Scientist: What surface does this binder cover?

Colleague: A largely helical face of segregation and condensation protein B from Dictyoglomus, where aromatic and aliphatic side chains are bordered by charged loops.

Scientist: Here is the target: MREIRLIAKKQIEALIFIAEKPLYPEEIAKLLEMSVDEVEEVLKELKEEYENRGINLYKINGAYDFATSPEVAPVLWRYASRKRERLSKAALETLAIVYYHQPITKVEIETIRGAKVDSVLSTLLEKKLIKIVGRKETIGRPFLYGIGDEFYRYFTIEDEEELKK

And the starting minibinder: SRRSRSPRDRVLALFSQFRENPNFRNEEAFLFFYVVARIALRHGGDEDPELKKAAEEFLEQAEEIFANSDLAEALERYRDR

Folding the sequences together gives this model.
């Protein structure tokens, strides 16, 4: 009956909106006492209804979440940038090098950058976006750098290792 | 564990996050991905077809977003060279 389906659609939409993390169809099905297949059909309808809006319904690793449309990203970034100091171009590039090549020494970073990175490394360490993870066993025993504890929160990036748990 | 996966696997996972949710609330995150993609192509592209493909797909999608927005100035700061 269409009325029962419409109420379920509103319930599923609202649940996903208030959830603190993406919801699996199985979780929704259990909560609403519906079959997973019925929930999936409603989710498909919702996804289509949100397709051309500023907020879209996404399926991420089997779970569903609302997120803003890529089309409106620039205005959202402008709004967000009012709240915090940006990293310099040099800092962002250095951070990407550490992310990709970690563990890595200062000299190795400088070789890839073609520039000195002392002040940039100090800034990244201060913000805890990178950290010292050890020393390289070579002459001078220089520090090895890796991604710091604040990295994933700073960039709003999910840590895939934590997702496995 | 004290460290994550190999550099290749971390970068592939990063691009997978973007592909599944091409939405960033944080301009710096988008630009970080952009720089990582360029690094991946420079250091691994010819010897790792999967990594090359993922980085190229990200860059193509990024250019599409750029074409539809006022992002030109931000990307110019990072296109460099």
């Amino acid at each position: 009956m269409r009325e029962i389906r419409l109420i379920a659609k509103k319930q599923i939409e609202a649940l996903i909106f208030i959830a603190e993390k993406p919801l699996y169809p199985e979780e929704i099905a259990k909560l609403l006492e519906m079959s997973v297949d019925e929930v999936e059909e409603v989710l498909k309808e919702l996804k289509e209804e949100y397709e051309n809006r500023g907020i879209n319904l996404y399926k991420i690793n089997g779970a569903y979440d609302f997120a803003t449309s890529p089309e409106v990203a620039p205005v959202l970034w402008r709004y967000a940038s009012r709240k915090r100091e940006r990293l310099s171009k040099a800092a962002l590039e250095t951070l990407a090098i550490v992310y990709y090549h970690q563990p890595i020494t200062k000299v190795e970073i400088e070789t890839i950058r073609g520039a000195k990175v002392d002040s940039v490394l100090s800034t990244l360490l201060e913000k805890k976006l990178i950290k010292i993870v050890g020393r390289k066993e070579t002459i001078g025993r220089p520090f090895l750098y890796g991604i710091g504890d604040e990295f994933y929160r700073y960039f709003t990036i999910e840590d895939e290792e934590e997702l496995k748990k | 564990s004290r460290r994550s996966r190999s550099p290749r696997d971390r970068v592939l996972a990063l691009f997978s996050q973007f592909r599944e949710n091409p939405n960033f609330r944080n301009e710096e995150a988008f630009l970080f991905f952009y720089v990582v993609a360029r690094i991946a192509l420079r250091h691994g592209g010819d010897e790792d077809p999967e990594l090359k493909k993922a980085a190229e797909e990200f860059l193509e999608q990024a250019e599409e977003i750029f074409a539809n927005s006022d992002l030109a100035e931000a990307l110019e700061r990072y296109r460099d060279r």

Colleague: All structures and binding changes here are computed, not measured. Each trial mutates the binder and is compared with the template, the best design so far.

Scientist: I claim that P22M, F30Y, L31M and D80N improve binding. Agree or disagree?

Colleague: Disagree; predicted binding is about equal. M22 trades the target's Y58 for P70, Y30 loses the target's W77, and M31 settles against its L92. Gains and losses may cancel. The template stays.

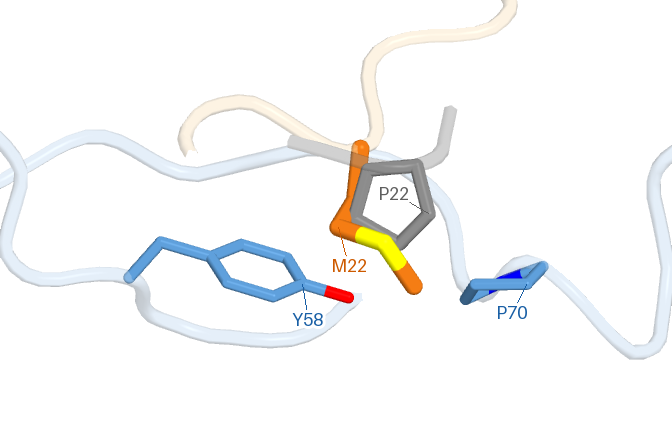
P22M beside target Y58 and P70, with the old side chain gray, the new one orange and target residues blue. The close-ups each come from a single predicted structure, whose polar contacts are dashed; some don't hold up in repeat predictions, and the text doesn't count them.

Scientist: What do F33M and S69A do to the interaction?

Colleague: They tighten it in the prediction, and both enter the template. The contacts don't explain why: M33 gives up the target's I157, while A69 lies against its P74 just as serine does.

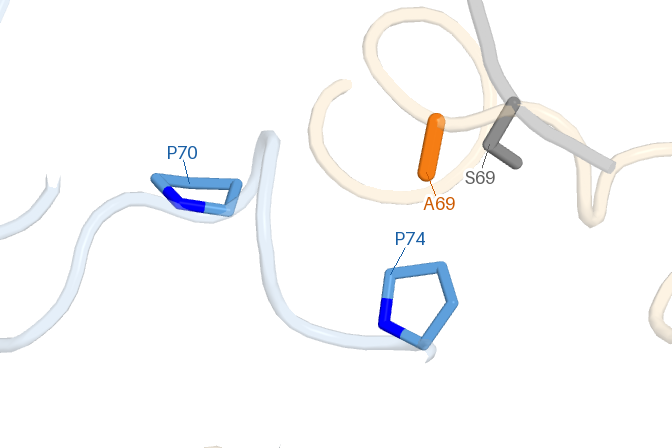
S69A with target P70 and P74.

Scientist: Summarise the consequence of P7F, E27S and I39L.

Colleague: Greatly reduced predicted binding, so all are dropped. In the template, P7 touches target Y100, E27 touches W77 and pairs with R86, and I39 nestles against A96, I97 and Y100. The variant cannot be placed reliably, so I can't tell which change matters.

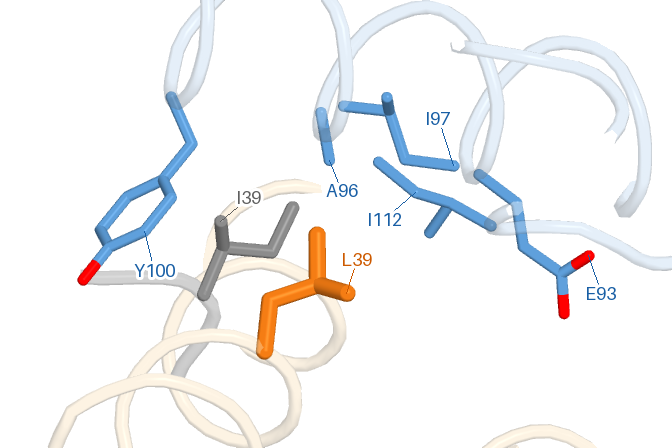
I39L with target A96, I97 and Y100.

Scientist: Would you expect R3Q, P7N and A29L to help engagement?

Colleague: Yes, they should help, and they carry forward. Q3 hydrogen-bonds to the backbone of target Q102, where arginine has no lasting contact. N7 bonds to the backbone of target Y100 and Q102, which proline's ring cannot do. L29 extends from target F155 to I157. Any of these could contribute.

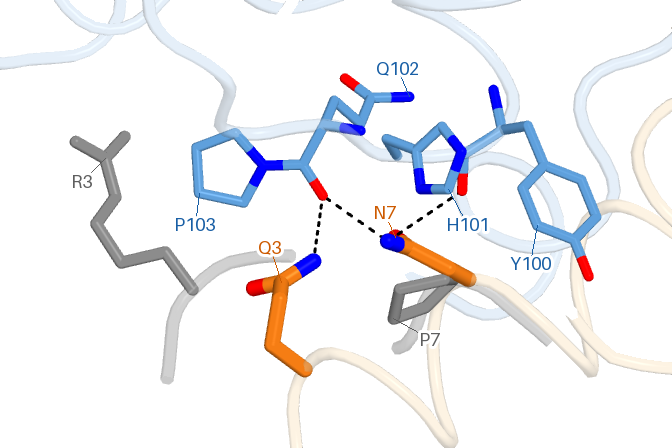
P7N and R3Q with target Y100, Q102 and P103.

Scientist: Do A13K, F30M, F32I and I65L lose or gain affinity?

Colleague: They lose predicted affinity and are discarded. I32 picks up target L92 but lacks phenylalanine's contacts with Y99 and F151, perhaps filling that hydrophobic pocket less well. M30 also leaves target W77, K13 shifts from E160 to L163, and L65 makes no lasting contact.

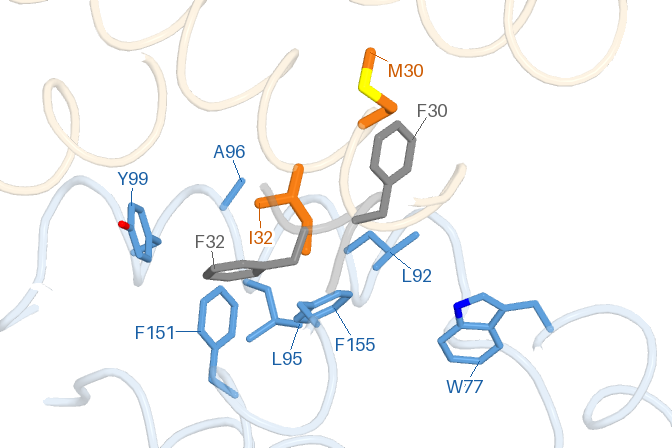
F32I and F30M with target W77, Y99 and F151.

Scientist: My claim is that N26D, L29A, F32L and L71E make a better binder. Agreed?

Colleague: No, it is predicted to be about equal, and the template stands. D26 and E71 form salt bridges with target R84 and R78, possibly offsetting the loss of its I157 by A29 and W77 by E71. L32 also loses target Y99 but, unlike isoleucine, keeps F151.

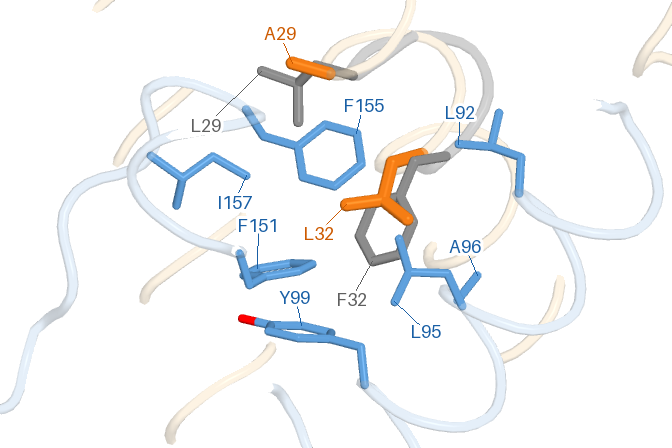
F32L and L29A with target Y99, F151, F155 and I157.

Scientist: Say what F24Y, E27Q, V35R and I39M do to the interaction.

Colleague: They loosen the modelled interaction, so none is kept. Neutral Q27 loses the salt bridge to target R86, and binder E28 loses its own to R84. Y24 lets go of target A73 and W77, and R35 of A96, while M39 keeps isoleucine's partners. Weaker charge pairing and packing may both count.

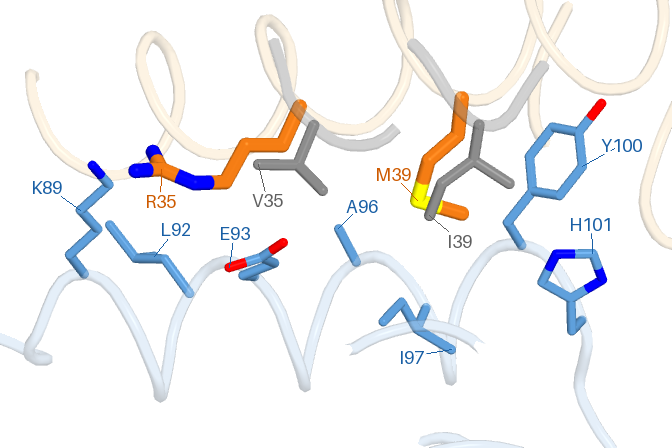
I39M and V35R with target E93, A96, I97 and Y100.

Scientist: What is the consequence of F24H, V35P and I39W?

Colleague: Reduced predicted binding; the template stays. H24 lacks phenylalanine's hold on target P70, A73 and W77. P35 only grazes target A96, and proline may distort the binder's second helix. W39 reaches no new partners despite its bulk.

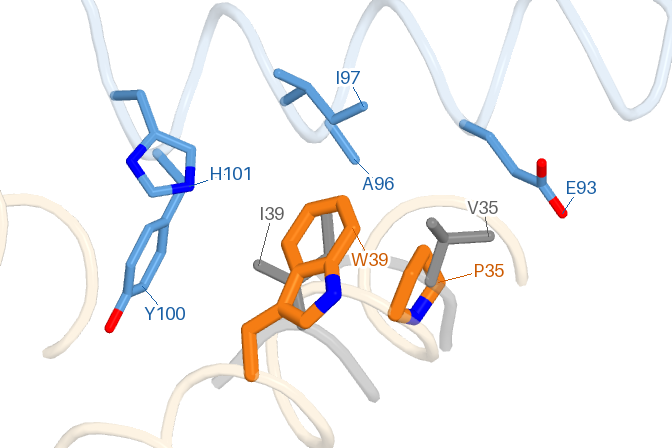
I39W and V35P with target E93, A96, I97 and Y100.

Scientist: Should F24V and V35I help the binder engage?

Colleague: No, predicted engagement seems unaffected, and neither is adopted. V24 gives up target P70 and A73 but keeps the backbone hydrogen bond to W77. I35 retains target E93 and A96 and adds L92, suggesting room for a slightly larger branched side chain.

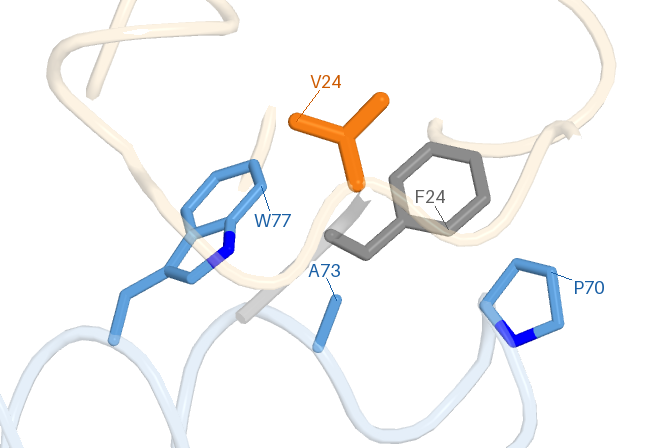
F24V with target P70, A73 and W77.

Scientist: Is affinity gained or lost with V11M, A13K and G44V?

Colleague: Predicted affinity falls sharply, so they are dropped. M11 still touches target Y99 and Y100, K13 still touches E160, and V44 only brushes Y100, like glycine. Binder R10 loses a bond to the target's Y99 backbone, and binder A40 loses Y100. Crowding is possible, but these contacts hardly explain so large a fall.

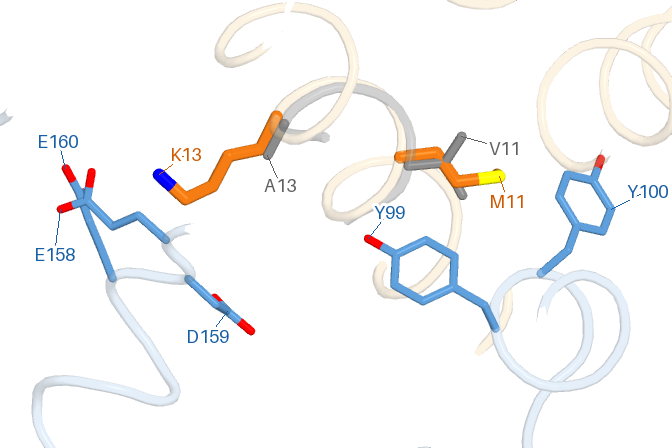
V11M and A13K with target Y99, Y100 and E160.

Scientist: Suppose I claim that A13R, N23Q, N26D and H43Y bind better.

Colleague: The prediction agrees, and all four join the template. R13 adds a salt bridge to target E160, and D26 turns a glancing contact with R84 into another. The longer Q23 reaches target A67, while Y43 keeps H101. Complementary charges plausibly help, although N26D also appears in an earlier combination that gains nothing.

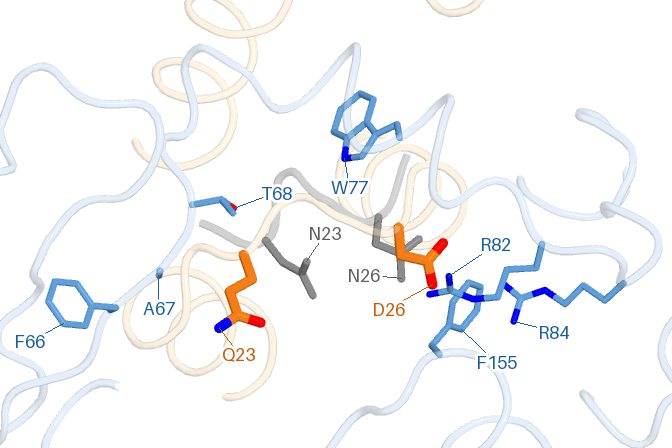
N26D and N23Q with target A67 and R84.

Scientist: What do Q3R, N7P, Q23N and L29A do to the interaction?

Colleague: They loosen it in the prediction, so the template holds. These reversions remove the bonds from Q3 and N7 to the target backbone around Q102, weaken contact with its A67 and give up its I157. That supports the four template residues as a group.

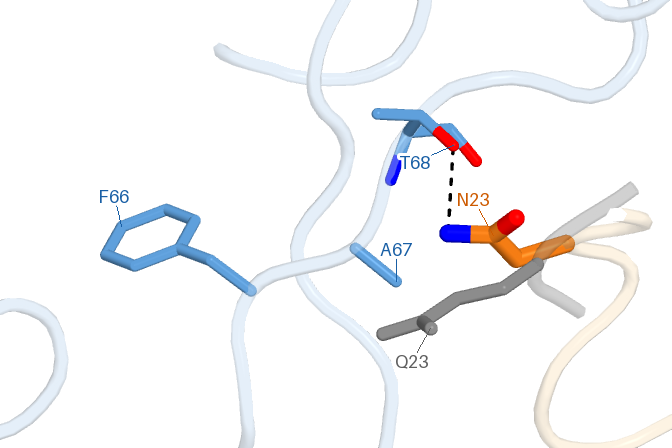
Q23N with target F66, A67 and T68.

Scientist: Summarise the effect of L14M, R25L and G44A.

Colleague: Unaltered predicted binding, and no change of template. M14 matches leucine's contacts with target Y99 and I157, and A44 still only skims Y100. L25 finds target L76, where arginine has only glancing contacts, without a net benefit.

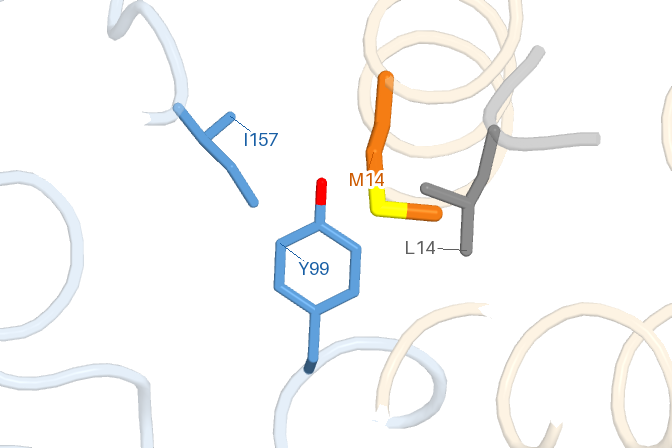
L14M with target Y99 and I157.

Scientist: Would you expect L14M with Q17L to help?

Colleague: No, modelled engagement seems unaffected, so neither is kept. M14 swaps target Y99 for L163. L17 exchanges a hydrogen bond to the target's E158 backbone for packing against D159 and L163, perhaps an even trade.

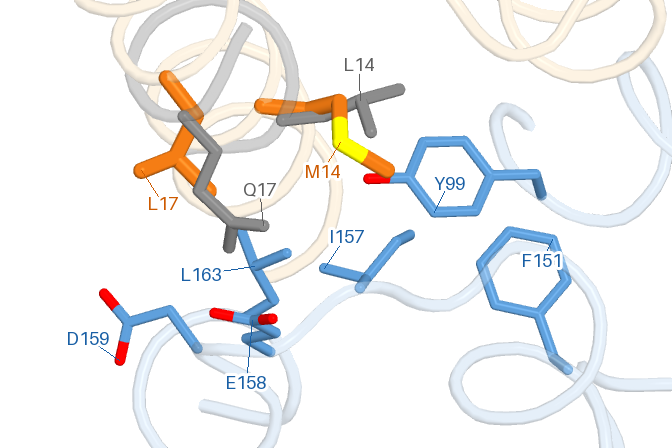
L14M and Q17L with target Y99, I157, E158 and L163.

Scientist: Do Q17F and A74D lose or gain affinity?

Colleague: They gain predicted affinity and are kept. F17 also forfeits the bond to target E158, but its broad ring covers I157, E160 and L163, while binder R13 now bonds to the backbone of target E162 and K165. Position 74 has no lasting contact either way, so F17 is the likelier cause, though it isn't tested alone.

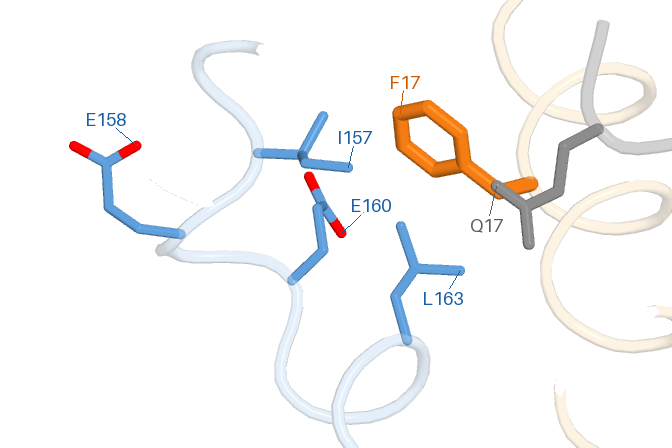
Q17F with target I157, E158, E160 and L163.

Scientist: Which design comes out best?

Colleague: That one, predicted to bind far better than the start, with a confidently modelled interface: SRQSRSNRDRVLRLFSFFRENPQFRDEELFLFMYVVARIALRYGGDEDPELKKAAEEFLEQAEEIFANADLAEDLERYRDR

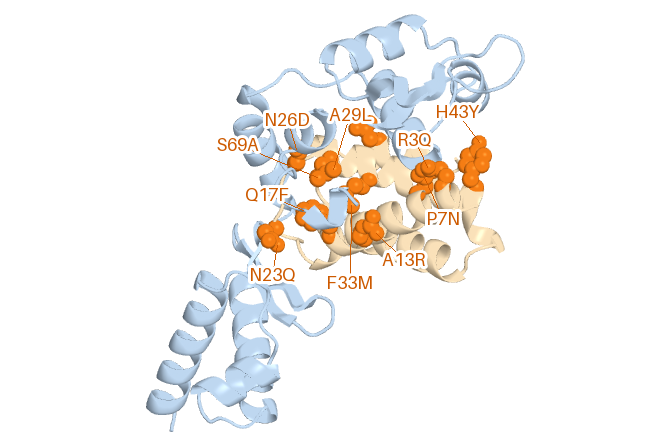
The final complex, with the target pale blue, the binder pale orange and side chains that differ from the start as orange spheres.

Scientist: So what does this target want from a binder?

Colleague: The predictions favor a hydrophobic second helix: L29 on target F155, F32 in the pocket lined by L95, Y99 and F151, and aliphatic residues at 35, 36 and 39 around target A96. Acidic D26 and E28 meet target R84. On the first helix, they favor amides at 3 and 7 near the target's Q102 loop, R10 and V11 against its Y99, and arginine at 13 and an aromatic ring at 17 against its C-terminal stretch.

They argue against proline or arginine at binder position 35, isoleucine at 32, lysine at 13, removing the charge at 27, replacing I39, and added bulk at 11 together with valine at 44. These all come from combined mutations, so each warning is tentative.